Substitutions in a nanobody against an actinomycete carrier domain

The site on the target, a carrier domain-containing protein from Actinomycetes, posed a problem of mixed chemistry. The greasy side chains of F28, I35, M54, L55 and W58 shared a surface of helices and loops with the polar N33, S34 and T38 and the charged E29 and R39. A binder had to cover the former without stranding the latter. All structures and binding outcomes here were computed, and none was measured.

Target sequence: MSDTADRIVASWQKVLDAPEVTDDDDFFELGGNSIMVTRIVSYLRRELGVEVDMLQVWDTPTFGEFRAAVEKLVEGNR

Starting nanobody: QVQLVESGGGLVQPGGSLRLSCAASGSGFRLLDSGWYRQAPGKQRELVAHIYLLGRINYADSVKGRFTISRDNAKNTVYLQMNSLKPEDTAVYYCNEIRLRDDATEYLEEYMTLSWGQGTQVTVSS

A model of the two together, with the target as the first chain:
């Protein structure tokens, strides 16, 4: 898993207090809420320099989908 | 400060129905998330139903097909319709809400508030 992917999984692990996050885990089934979304967005801005849309997780509710979307943003930022 | 008041609990026989209400007092906010949770004696509080920003809804597996969450934004009230009640549904039911200040221009945590109600008892027994 790349350093970028490690930071993305850490954003869910830390904010959701979930030590194990797999690609099939659903943000909302893990107990995510709108405050936690803001925390994830802030973490990723700080750690990766990307601006993730507040509503991104609604489009990509599983971790695998979310990670792929964020990785695309990181790649686009160079 | 906004307060949440649950109502509609009570004693009902198995197979019966109840409708819980969660009313929010106050103004100056937009509602983002609303949820119903329950806690039976000696157990941890668990999610029952949650309605999120943009209307996404999630139910616990144990209540799917029997419970329905809905929201009336004009009345600032969230409902939980509980049908086909079982003894294992006996618990104190709590609502919670995440609200955003009306004047907020961004979705930032400092403009958001999480509030819990005080609970309403539901007892299902013959």
């Amino acid at each position: 898993m790349s350093d970028t992917a490690d930071r993305i999984v850490a954003s869910w692990q830390k904010v959701l207090d979930a030590p194990e996050v797999t690609d099939d885990d659903d943000f909302f089934e893990l107990g995510g809420n709108s405050i936690m979304v803001t925390r994830i967005v802030s973490y990723l801005r700080r750690e990766l320099g990307v601006e993730v849309d507040m509503l991104q997780v609604w489009d990509t509710p599983t971790f695998g989908e979310f990670r792929a979307a964020v990785e695309k943003l990181v790649e686009g930022n160079r | 400060q906004v307060q949440l008041v649950e109502s509609g609990g009570g004693l009902v026989q198995p197979g019966g129905s109840l409708r819980l209400s969660c009313a929010a007092s106050g103004s100056g906010f937009r509602l983002l998330d609303s949820g119903w949770y329950r806690q039976a004696p000696g157990k941890q509080r668990e999610l029952v139903a949650h309605i999120y920003l943009l209307g996404r809804i999630n139910y616990a597996d144990s209540v799917k097909g029997r419970f329905t969450i809905s929201r009336d934004n004009a009345k600032n009230t969230v409902y939980l319709q509980m049908n086909s009640l079982k003894p294992e549904d006996t618990a104190v039911y709590y609502c919670n809400e995440i609200r955003l200040r009306d004047d907020a221009t961004e979705y930032l945590e400092e403009y958001m508030t999480l509030s819990w109600g005080q609970g309403t008892q539901v007892t299902v027994s013959s």

Numbering ran sequentially along each chain, without an antibody scheme. In the starting model, binder CDR1 met target S34 through L32 and the hydrogen-bonding D33. CDR2 lay against target F28, G32, L55 and W58, with binder R56 forming a salt bridge to target D26. CDR3 covered target N33, I35, T38, R39 and M54. Every substitution was made in the binder, on the running best, which was initially the starting design.

Mutant 1. Upon Y52->F + I98->L, the complex was predicted to form less readily. In CDR2, F52 still packed on target F28 and reached N33, but lacked the hydroxyl for tyrosine's hydrogen bond to the G32 backbone. In CDR3, L98 kept target I35 while trading N33 for S34. Either change could have been responsible.

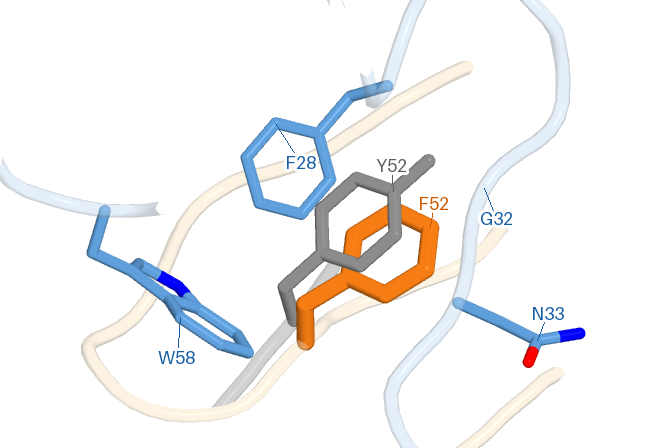
Y52->F near target F28, G32, N33 and W58, with the old side chain gray, the new one orange and target residues blue. Throughout, dashed lines are the polar contacts of just the one model drawn; the text goes by what most predictions agree on, which may be fewer bonds.

Mutant 2. Y52->I produced much weaker predicted binding. No reliable pose emerged. A short, branched side chain probably could replace neither the ring against target F28 nor the hydrogen bond to G32.

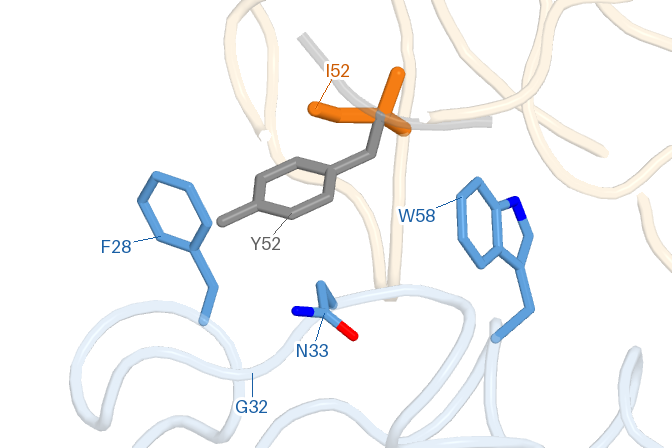
Y52->I with target F28, G32, N33 and W58.

Mutant 3. I98->L + Y107->P seemed to hurt predicted binding badly. The model could not place the binder confidently. I98 had rested on target N33 and I35, and Y107 on target M54. Proline removed an aromatic ring and may have distorted CDR3, though its effect was not isolated.

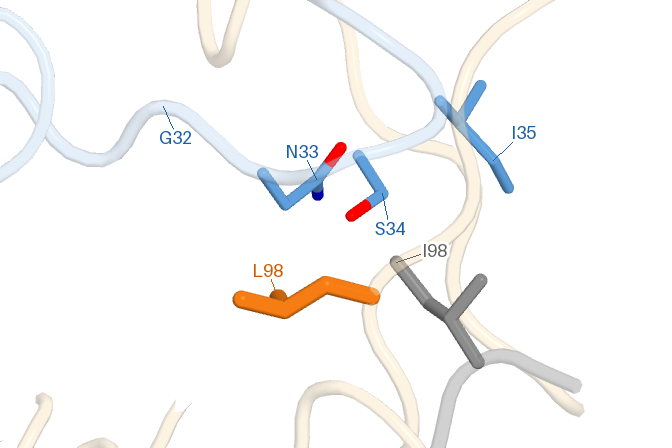
I98->L laid onto the earlier design's pose, with target G32, N33, S34 and I35.

Mutant 4. For E109->N, the computed call was worse. In CDR3, E109 had packed on target I35 and R39 and formed a salt bridge with R39. Shorter and neutral, asparagine only grazed I35, T38 and R39, suggesting that reach and negative charge both helped here.

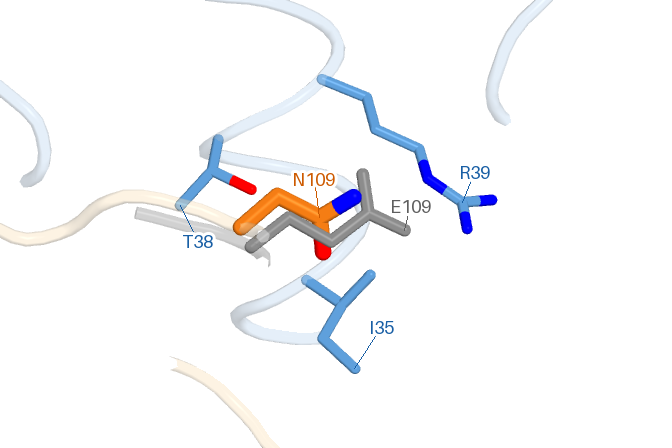
E109->N with target I35, T38 and R39.

Mutant 5. With N58->H + Y111->D swapped in, the nanobody ended up a stronger predicted binder. In CDR2, N58 had only brushed target F28 and E29, whereas the larger histidine ring packed on E29. CDR3 position 111 had no persistent target contact before or after. Histidine offered the visible explanation, but the credit could not be divided. Both substitutions were carried forward.

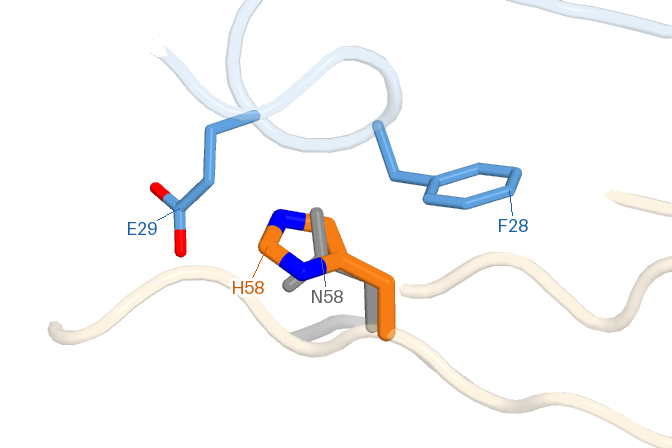
N58->H with target F28 and E29.

Mutant 6. The effect of A104->V + M112->I on predicted binding was detrimental. CDR3 position 104 made no lasting target contact in either form. I112 packed on target I35 and T38 as methionine had, but binder E109 lost its packing on I35. A stiffer, branched side chain may have disturbed the local fit, although V104 could not be excluded.

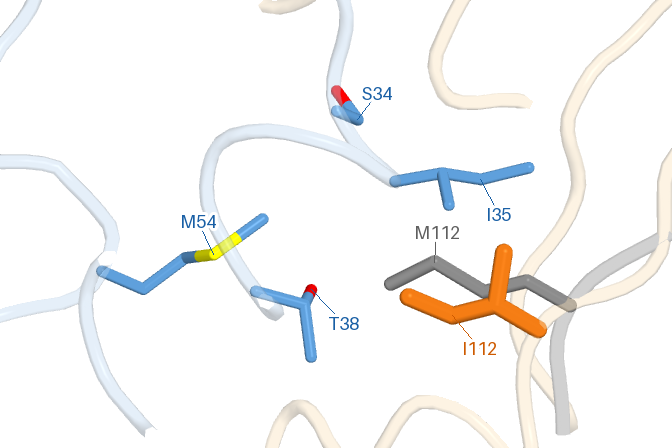
M112->I with target S34, I35, T38 and M54.

Mutant 7. Upon L114->E, the modelled complex formed more readily. This CDR3 position merely skimmed target I35 as either residue, so the contacts did not explain the gain. E114 joined the running best.

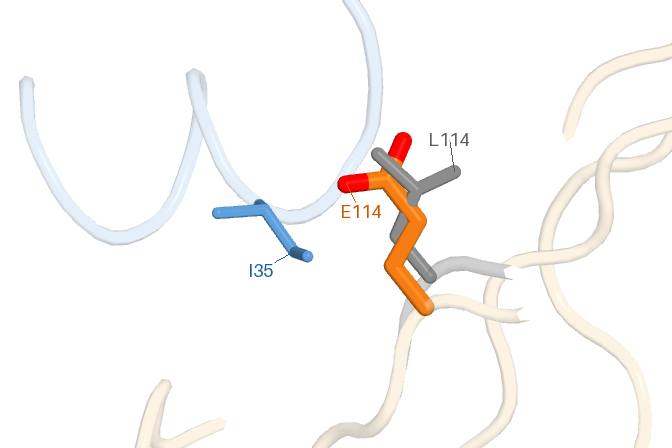
L114->E with target I35.

Mutant 8. R56->Y produced weaker predicted binding. In the running best, this CDR2 arginine packed on target F28 and P61. Tyrosine kept F28 and exchanged P61 for W58. New contact between aromatic residues apparently did not, by itself, make up for losing the arginine.

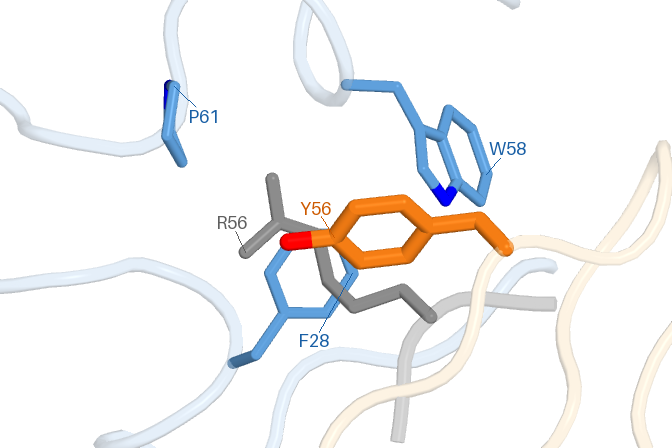
R56->Y with target F28, W58 and P61.

Mutant 9. Y52->F + R56->Y seemed to hurt predicted binding. Y56 again left target P61 for W58. F52 added W58 to its packing on target F28 and N33, but gave up the hydrogen bond to G32. The extra nonpolar contact did not rescue Y56.

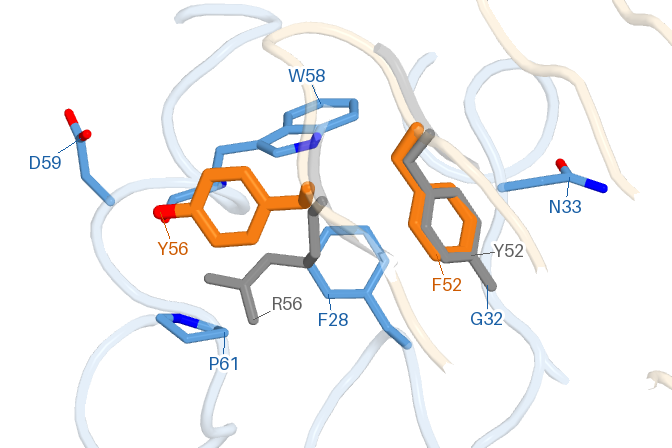
Y52->F + R56->Y with target F28, G32, N33, W58, D59 and P61.

Mutant 10. L53->F + R56->Y drew a computed call of worse. In CDR2, L53 had packed on target L55 and W58 and hydrogen-bonded to W58 through its backbone. The bulkier F53 extended the packing to target M54 but lost that bond, while Y56 retained only F28. Since Y56 alone had also scored poorly, the role of F53 was unclear.

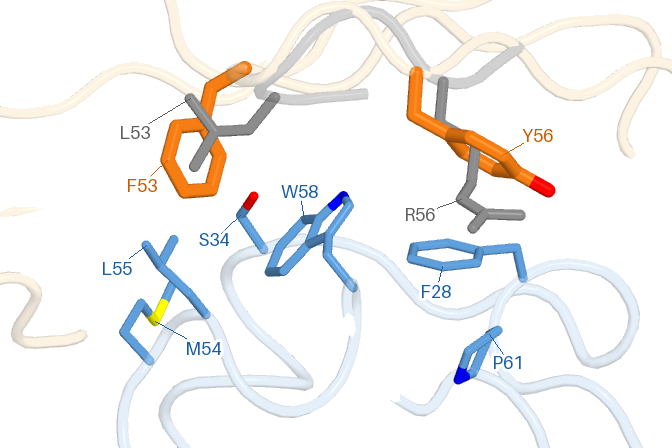
L53->F + R56->Y with target F28, S34, M54, L55, W58 and P61.

Mutant 11. Swapping in R56->V + I98->T left a far weaker predicted binder. V56 packed on target W58 but lost F28 and P61, T98 kept I35 but lost N33, and binder L54 came away from target L55. Smaller side chains in both loops plausibly left the surface underfilled.

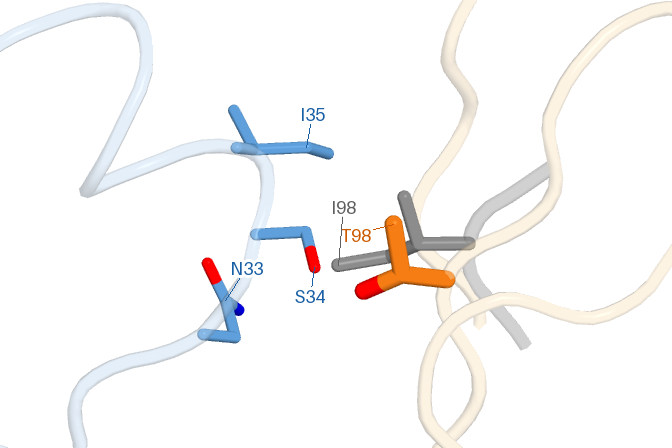
I98->T with target N33, S34 and I35.

Mutant 12. The predicted effect of L53->F + H58->N was unfavorable. This time F53 preserved leucine's contacts, including the backbone hydrogen bond. The restored N58 packed on target E29 and hydrogen-bonded to the F28 backbone. The contacts did not account for the decline, although it fitted a preference for histidine at binder position 58.

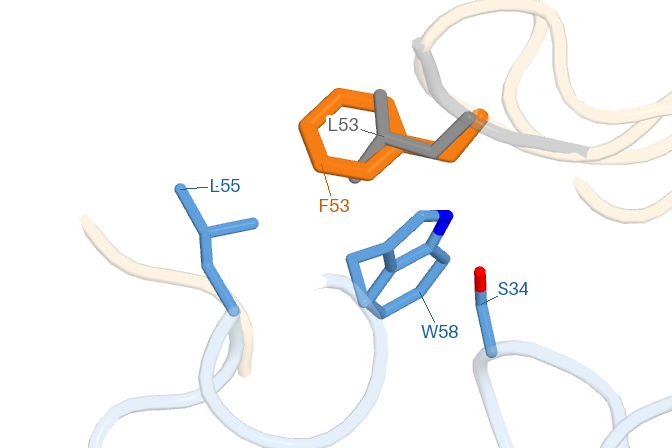
L53->F with target S34, L55 and W58.

Mutant 13. Upon L54->T + R56->Y, the complex was predicted to form more readily. In CDR2, L54 had packed on target L55 and W58. Threonine gave up L55 but both packed on W58 and hydrogen-bonded to it, while the backbone bond from binder L53 to W58 disappeared. Y56 lay on target F28 and W58, and binder H58 gained F28. Comparison with mutant 8 showed that T54 made the difference in the presence of Y56, perhaps by offering a hydroxyl to the indole NH. T54 was not tested alone, and both were carried forward.

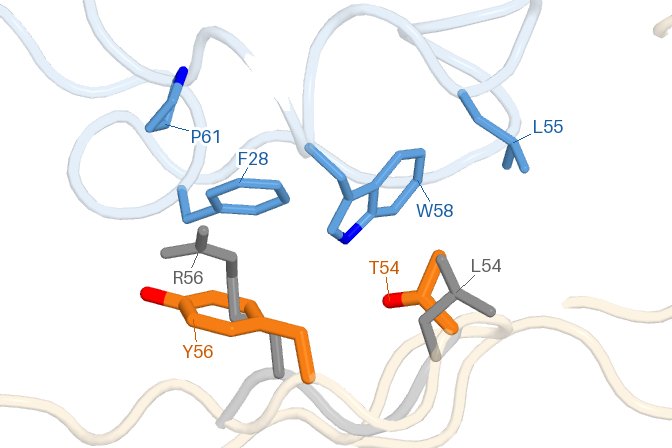
L54->T + R56->Y with target F28, L55, W58 and P61.

Mutant 14. Y52->L + T54->V produced much weaker predicted binding. L52 kept target F28 and touched N33, but lost W58 and the bond to G32. Valine, shaped like threonine but lacking its hydroxyl, packed on W58 without hydrogen bonding. The backbone bond from binder L53 returned, yet apparently could not offset the loss of the ring and hydroxyls.

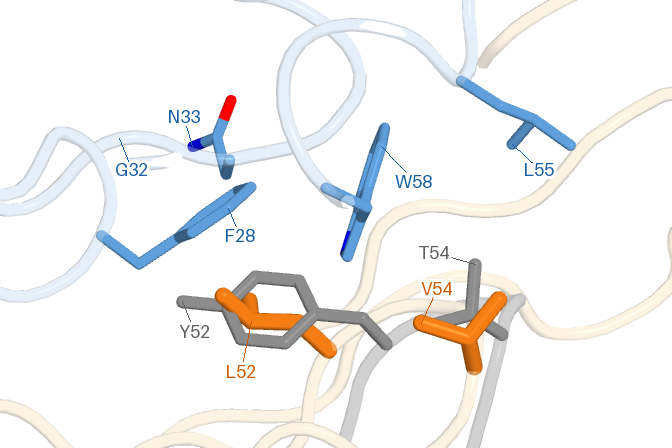
Y52->L + T54->V with target F28, G32, N33, L55 and W58.

Mutant 15. Y107->S + E109->Q seemed to hurt predicted binding severely. Serine scarcely reached target T38 and M54, where tyrosine had packed on M54. Glutamine preserved the packing on target I35 and R39 but could not form the salt bridge. Binder L53 also lost target L55 and W58, suggesting that the disturbance spread from CDR3 to CDR2.

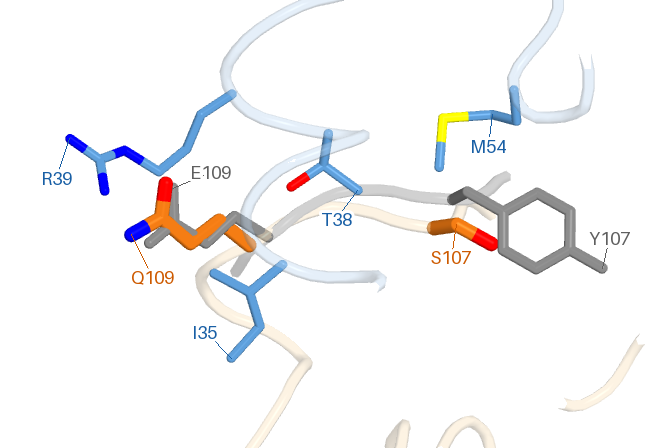
Y107->S + E109->Q with target I35, T38, R39 and M54.

Mutant 16. For T54->S + M112->F, the computed call was far worse. No dependable pose was available to inspect. Serine lacked threonine's methyl group, which may have packed on target W58, and a rigid phenyl ring may have crowded target I35 and T38. The two effects could not be separated.

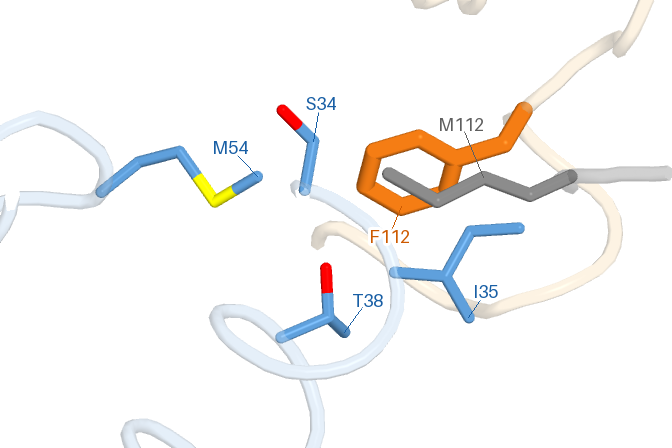
M112->F with target S34, I35, T38 and M54.

The overall best was mutant 13, which differed from the start by L54->T + R56->Y + N58->H + Y111->D + L114->E. Its predicted binding was far better than the starting design's, and its interface was modelled with confidence.

Final nanobody: QVQLVESGGGLVQPGGSLRLSCAASGSGFRLLDSGWYRQAPGKQRELVAHIYLTGYIHYADSVKGRFTISRDNAKNTVYLQMNSLKPEDTAVYYCNEIRLRDDATEYLEEDMTESWGQGTQVTVSS

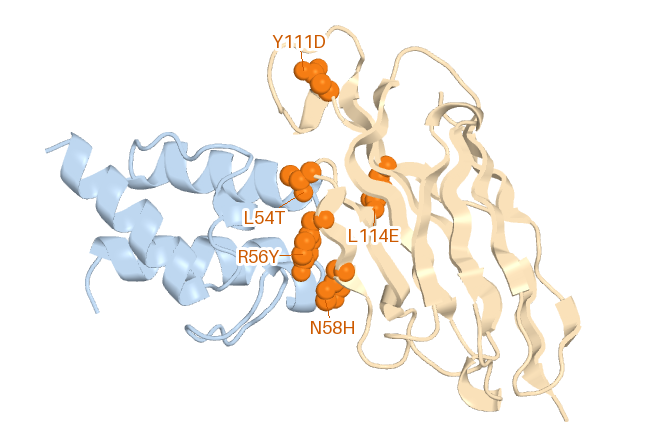
The final complex, with the target pale blue, the binder pale orange and side chains that differ from the start as orange spheres.

The predictions favored a CDR2 that combined packing with well-placed hydroxyls around target F28 and W58. Binder Y52 supplied a ring and a hydrogen bond to the G32 backbone, and every mutant replacing it fared worse. L53 covered target L55 and W58, the small polar T54 hydrogen-bonded to W58, and H58 lay on F28 and E29. Y56 was favored only alongside T54. In CDR1, D33 hydrogen-bonded to target S34 but was never varied.

In CDR3, the predictions favored nonpolar I98 and flexible M112 against target I35, aromatic Y107 on target M54, and a long, acidic E109 facing R39. Glutamate also helped at the peripheral position 114, for no evident structural reason. Changes to avoid were removing the hydroxyl or ring at binder position 52 and neutralizing position 109. Mutants that enlarged 53, shrank 107 or reshaped 98 or 112 were also disfavored, though each carried another substitution that may have shared the blame.